The target is a DUF86 domain-containing protein.

Target sequence: MAKNTLVYLEHILDALAKVKSYTTDLNEGLFLENPLVQDAVIRNFEVIGEATKQIDLGIRAKYPDIEWKKIAGMRDKLIHDYIGVDLRAVWAVVENLVPDLEKKIEEIVKIEKG

Starting binder sequence: SRPPTAEDDAHLRELRKLLYKLVFSNEHIDKTAREAEAALEEAMRGGVPREEILRVLRLWYLWLEDGGDPNDPKYRKKKAALERWIRKIEAQ

Predicted starting complex, target first:
């Protein structure tokens, strides 16, 4: 159980690192002008969401300061909206959620390994 | 509506940061709401266009509602704050 959870937590960290790499030195305006980066970020949000769905509910209950359900569903919200992809919402996730989640997941990995 | 300035962008970035914290964290809700309201007031005092402030507030309102539990008092508190702020800006 704990071993499978660590694999998915590491998948989340890998995807977050890719998003950070793709968006290095960008701002909202530059992001909105770059469809290749947009697509790469959205793909990694799918990876994050799917990996989050696989995290044990006991672990989610242990770390309730993370909005696990919102993270698990974020790609579907961003893509399946009838008004299309809200790229400003995608940027808000990059700007705010990505660094915060990375820090929190790193702390969980440290605790659960130890 | 005037062209956005670097100062507008700084106010909006701070507001987005605090609204993210309010929506995506269940810790320190009252403190974060006070900080977000202060950031909203600073953006208004700084002359940030109303439509830009509303776009930011409405973005985070939609995210709050996504997967939100209407029976959860923490959710209700966050929702009431965002609704109050949106109405305040709309009334101006």

All structures and binding outcomes described here are computed predictions, not measurements.

## Variant 1: D66A

What happens when D66A trims an aspartate in a binder loop to alanine?

Prediction: The variant ranks lower than the starting design, which remains the current lead. Both residues hydrogen-bond to target K70 through the backbone and lie against target K77, and binder W63 even gains contact with target M74. The likely cost is the loss of a negative charge beside these lysines.

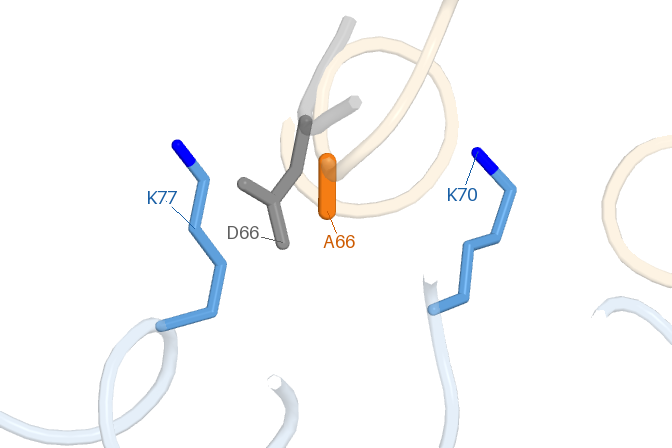
D66A beside target K70 and K77, with the old side chain gray, the new one orange and target residues blue. The close-ups each come from a single predicted structure, whose polar contacts are dashed; some don't hold up in repeat predictions, and the text doesn't count them.

## Variant 2: D9H

How does D9H, aspartate to histidine in the binder's first helix, compare?

Prediction: The ranking is essentially unchanged, and the swap is not kept. Neither side chain makes lasting contact with the target in this pose, which may explain the indifference.

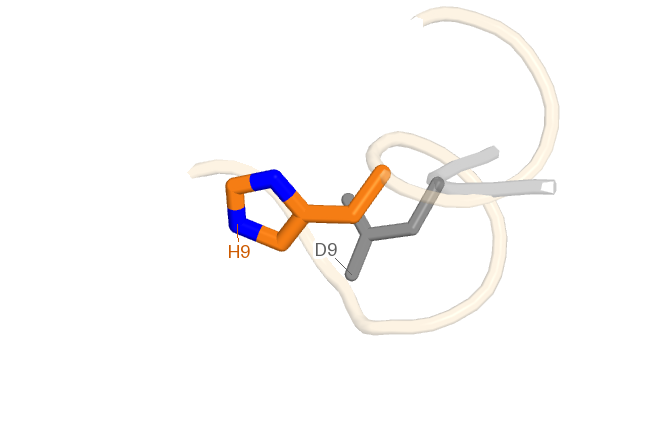
D9H, with no target residue near enough to be drawn.

## Variant 3: R13P

What does R13P do by putting proline one turn farther along that helix?

Prediction: The swap is expected to reduce affinity sharply. Binder R13 forms a salt bridge with target E95, whereas the proline variant cannot be placed reliably on the target. Proline removes the charge and also lacks the backbone NH that helical hydrogen bonding uses, so either loss could contribute.

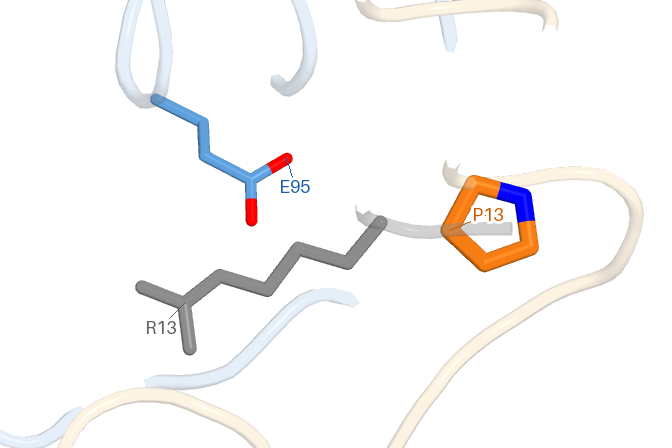
R13P next to target E95.

## Variant 4: W63E

How does the binder fare with W63E, tryptophan to glutamate in its third helix?

Prediction: It ranks far lower. Binder W63 rests against target V93, and with glutamate no convincing complex emerges. A small, charged side chain is probably a poor substitute for a broad aromatic ring on this nonpolar surface.

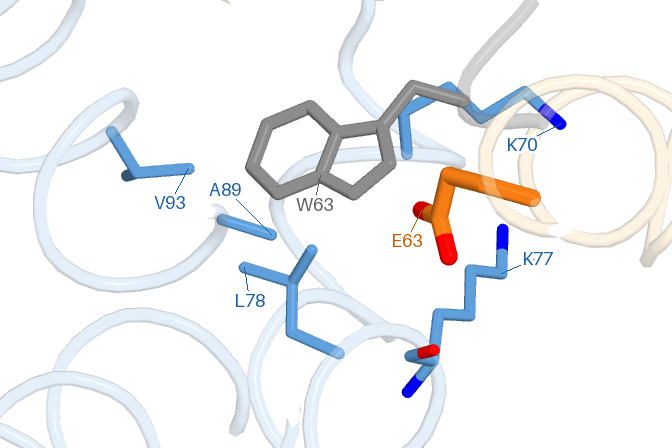
W63E among target K70, K77, L78, A89 and V93.

## Variant 5: E27M

What follows from E27M, which turns a glutamate in a binder loop into methionine?

Prediction: The swap is computed to be strongly unfavorable. Binder E27 has no consistent partner on the target, yet the variant's binding position becomes uncertain. The contacts do not explain this result.

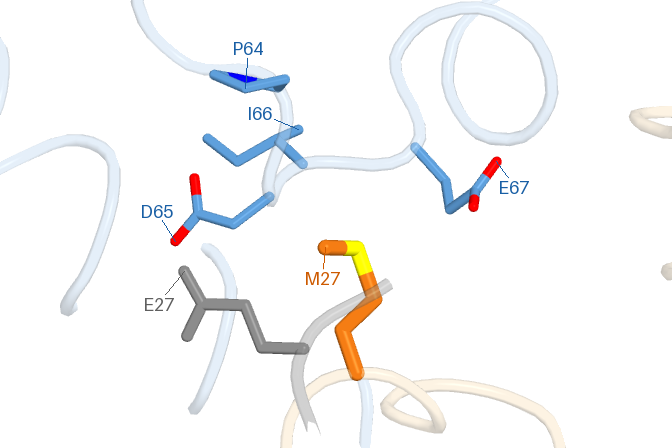
E27M laid onto the earlier design's pose, near target P64, D65, I66 and E67.

## Variant 6: F24R

Where does F24R rank, with arginine replacing phenylalanine in the binder's first helix?

Prediction: It ranks much lower than the current lead. Binder F24 nestles against target E67, K70 and L97, while the arginine variant has no dependable placement. Arginine could in principle pair with the glutamate, but it would also bring positive charge toward the lysine and leucine, where a nonpolar ring seems better suited.

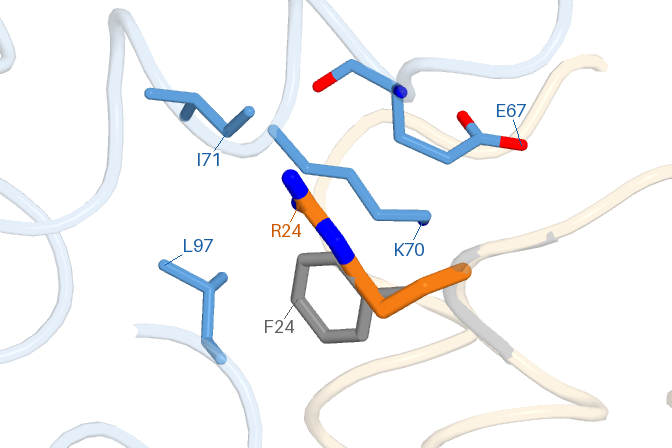
F24R laid onto the earlier design's pose, with target E67, K70, I71 and L97.

## Variant 7: V23D

What about V23D, which changes the neighboring binder valine to aspartate?

Prediction: This swap is expected to reduce affinity greatly. Binder V23 leans on target K70, and the variant yields no trustworthy bound arrangement. An acid beside a lysine sounds attractive, but much of lysine is hydrocarbon, and that may be what valine uses. Aspartate is also a poor helix former.

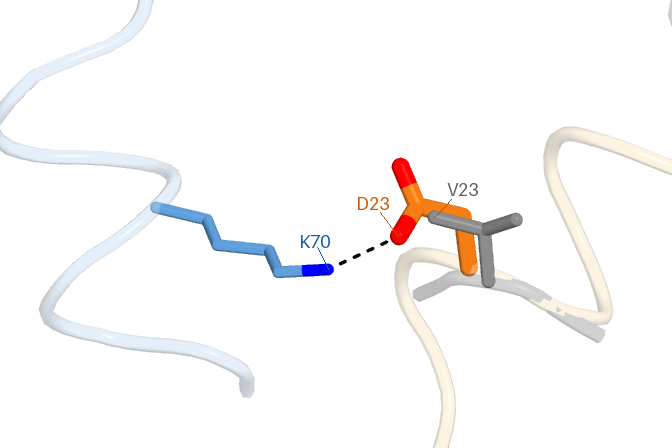
V23D beside target K70.

## Variant 8: K78Y

What is the effect of K78Y, lysine to tyrosine in the binder's fourth helix?

Prediction: The variant ranks far higher and becomes the current lead. Binder K78 only grazes target E67, and the tyrosine has no persistent target contact, so direct interactions do not explain the gain.

The differences appear elsewhere. Binder D9 gains a salt bridge with target R88, binder R13 meets target E28, and binder R16 trades its salt bridge with target E95 for contact with target R88. Binder Y20 loses its packing against target D100, and binder R55 no longer sits close to the like-charged target R88. The swap may act indirectly, by changing how the binder sits.

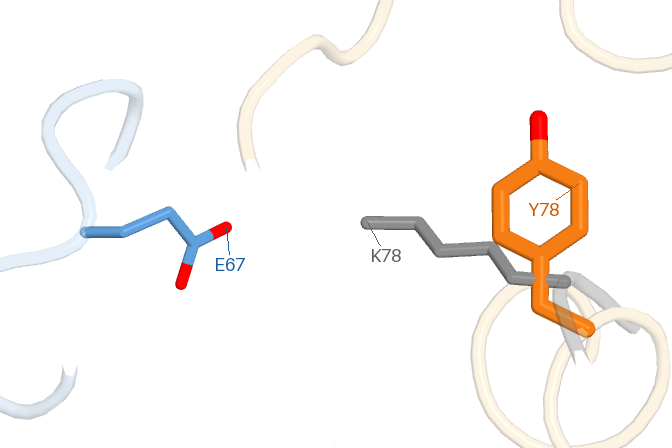
K78Y near target E67.

## Variant 9: L59I

With K78Y carried forward, how does L59I, leucine to isoleucine in the binder's third helix, perform?

Prediction: It is computed to be highly unfavorable. In the current lead, binder L59 lies against target K77, but with isoleucine the complex is poorly defined. The two residues are isomers, which suggests that shape matters here: isoleucine branches closer to the backbone and may not fit the same space.

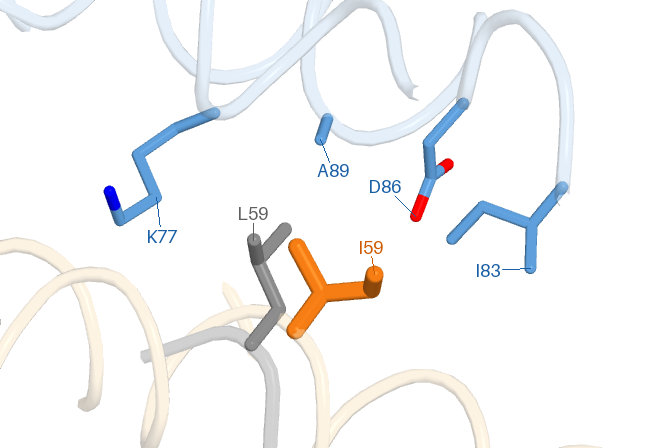
L59I with target K77, I83, D86 and A89.

## Variant 10: W63L

What happens when W63L replaces the binder's third-helix tryptophan with leucine?

Prediction: The variant ranks far lower. In the current lead, binder W63 touches target K70, M74, K77, L78 and V93 and hydrogen-bonds to the backbone of target K70. The leucine variant finds no reliable seat. Nonpolar character alone appears insufficient, since leucine offers neither the ring's reach nor its NH donor.

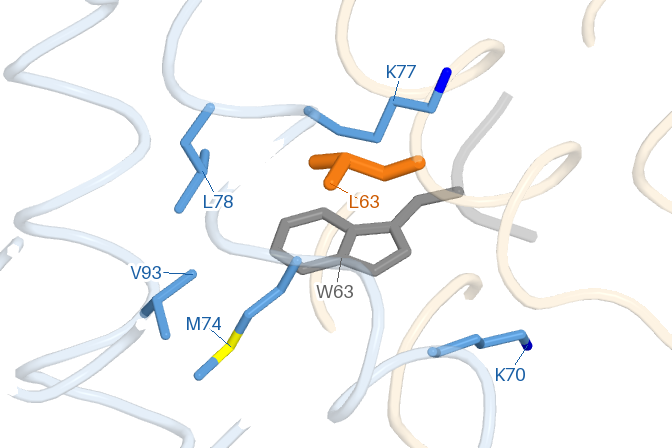
W63L among target K70, M74, K77, L78 and V93.

## Variant 11: D66M

How does the binder loop respond to D66M, aspartate to methionine?

Prediction: The swap is expected to reduce affinity substantially. Binder D66 now forms a salt bridge with target K77, besides touching target K70 and making a backbone hydrogen bond to it. Methionine lies against target M74 and K77 but makes neither polar link. The salt bridge from binder D9 to target R88 also disappears. The new nonpolar contact apparently cannot repay these losses.

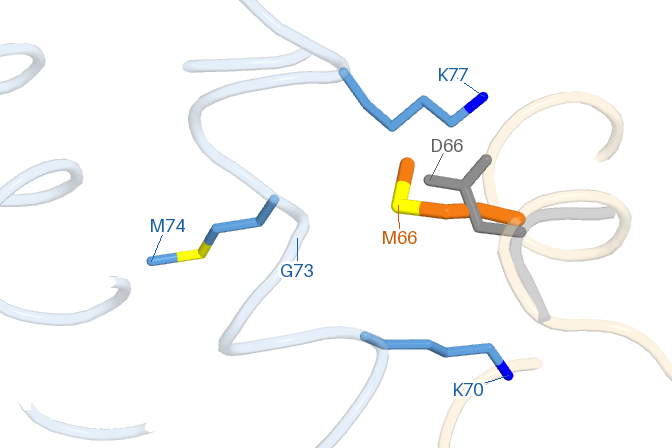
D66M with target K70, G73, M74 and K77, the old binder laid onto the new pose.

## Variant 12: D66L

What does D66L give, with leucine at the same binder position?

Prediction: It ranks much lower than the current lead. Leucine touches target K70, G73 and K77, but the salt bridge and backbone hydrogen bond are gone. Binder R55 also returns near the positive target R88. Covering the lysines seems to be worth less than pairing with them.

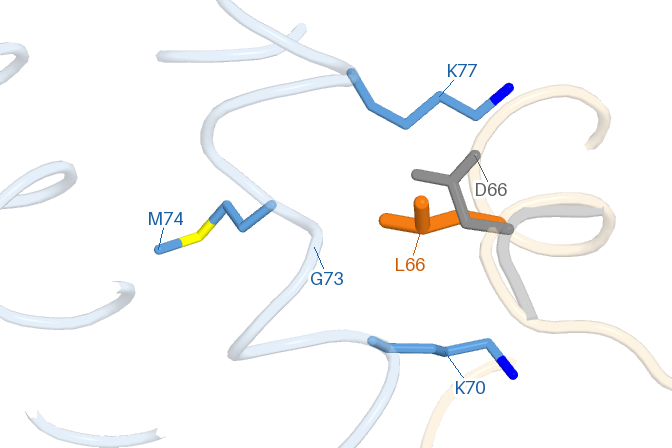
D66L with target K70, G73, M74 and K77, the old binder laid onto the new pose.

## Variant 13: D66N

Where does D66N fall, exchanging this binder aspartate for its amide, asparagine?

Prediction: The swap is computed to be very unfavorable. Where aspartate engages target K70 and K77, asparagine leaves the binding mode unresolved. Because it keeps nearly the same shape while dropping the charge, this is the clearest hint that the position needs an acid.

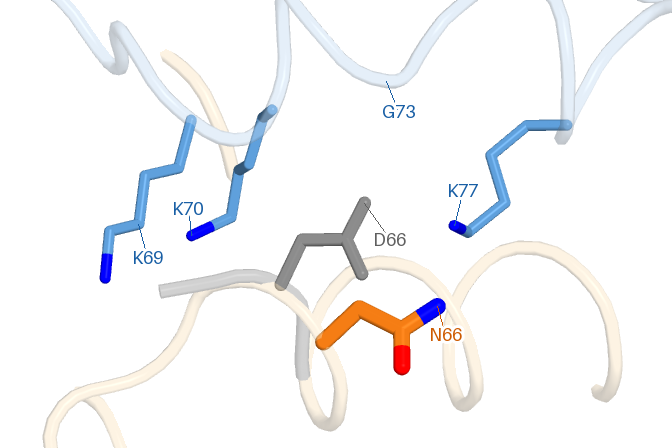
D66N laid onto the earlier design's pose, near target K69, K70, G73 and K77.

## Variant 14: G67W

What comes of G67W, which places tryptophan at the next position in the binder loop?

Prediction: The variant ranks far lower. Binder G67 just brushes target K69, whereas tryptophan reaches target K70, M74 and K77, and the binder shifts. Binder R16 regains its salt bridge with target E95, but binder D9 loses its bridge to target R88, which binder R55 again approaches. The bulky ring may win local contact at the expense of the overall fit, or the loop may need glycine's flexibility.

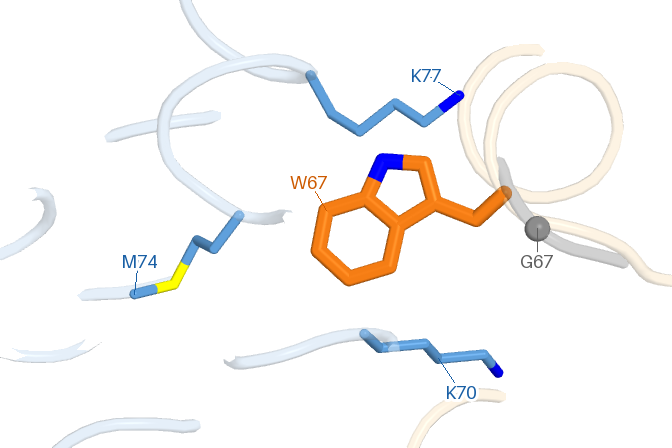
G67W with target K70, M74 and K77, the old binder laid onto the new pose.

## Variant 15: Y20V

How does Y20V, tyrosine to valine in the binder's first helix, compare?

Prediction: The swap is expected to enhance affinity, and it joins K78Y in the current lead. Binder Y20 contacts target N96 and L97 and hydrogen-bonds to target D100 and the N96 backbone. Valine gives up those bonds but keeps the packing and adds target A92. Nearby, binder K17 reaches target N96, and binder F24 exchanges target E67 for I71. A compact side chain may let the helix settle more snugly on this largely nonpolar patch.

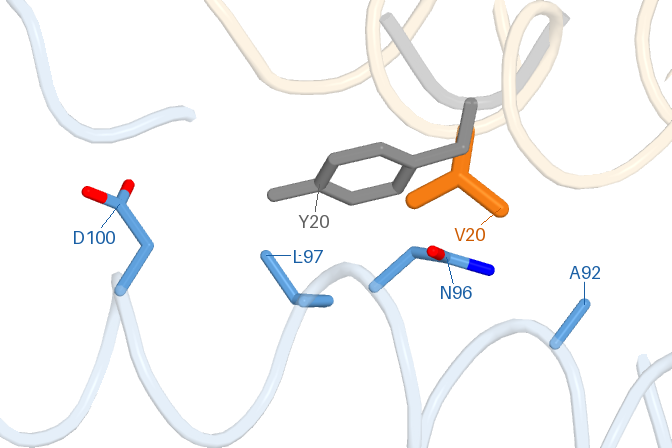
Y20V with target A92, N96, L97 and D100.

## Variant 16: W63F

What results from W63F, which puts phenylalanine in place of the binder's third-helix tryptophan?

Prediction: It ranks lower, so tryptophan stays. Phenylalanine retains contact with target M74, K77 and L78 but loses V93 and K70, including the hydrogen bond. Binder D66 also lets go of target K70. The drop is milder than those of glutamate and leucine on earlier leads, suggesting that a smaller aromatic ring does part of the job.

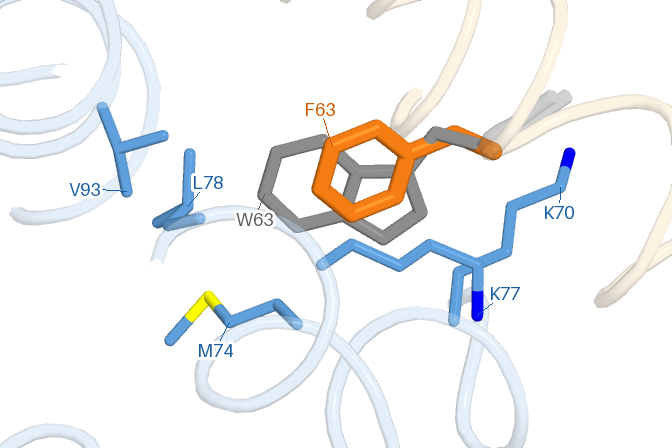
W63F among target K70, M74, K77, L78 and V93.

## What the predictions favor

The best design is K78Y/Y20V. It ranks far higher than the start, and its interface is modelled with confidence.

Final binder sequence: SRPPTAEDDAHLRELRKLLVKLVFSNEHIDKTAREAEAALEEAMRGGVPREEILRVLRLWYLWLEDGGDPNDPKYRKYKAALERWIRKIEAQ

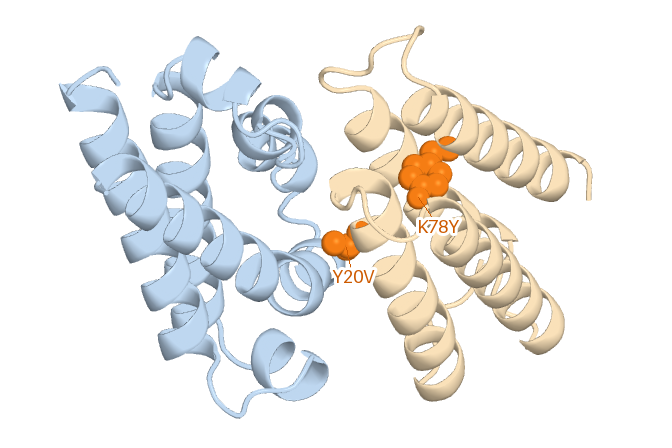
The whole final complex, with the target pale blue, the binder pale orange and the side chains changed by K78Y/Y20V as orange spheres.

The predictions favor a binder that covers the target's nonpolar helical surface and pairs with the charges around it. Binder position 63 prefers tryptophan, which spans target M74, K77, L78 and V93 while hydrogen-bonding to the backbone of target K70. Binder position 66 prefers aspartate beside target K70 and K77, and every neutral replacement tried ranks lower.

Along the binder's first helix, the favored side chains are nonpolar: compact V20 against target A92, N96 and L97, V23 against target K70, and aromatic F24 against target K70, I71 and L97. In the final model, binder D9 and R13 add salt bridges to target R88 and E28, respectively. Tyrosine is strongly favored over lysine at binder position 78, apparently for indirect reasons.

The predictions argue against charged swaps such as V23D, F24R and W63E, proline within the first helix, isoleucine in place of binder L59, and a bulky ring at binder G67. They also favor keeping binder E27 over methionine, a reminder that a residue without a steady target contact is not necessarily free to change.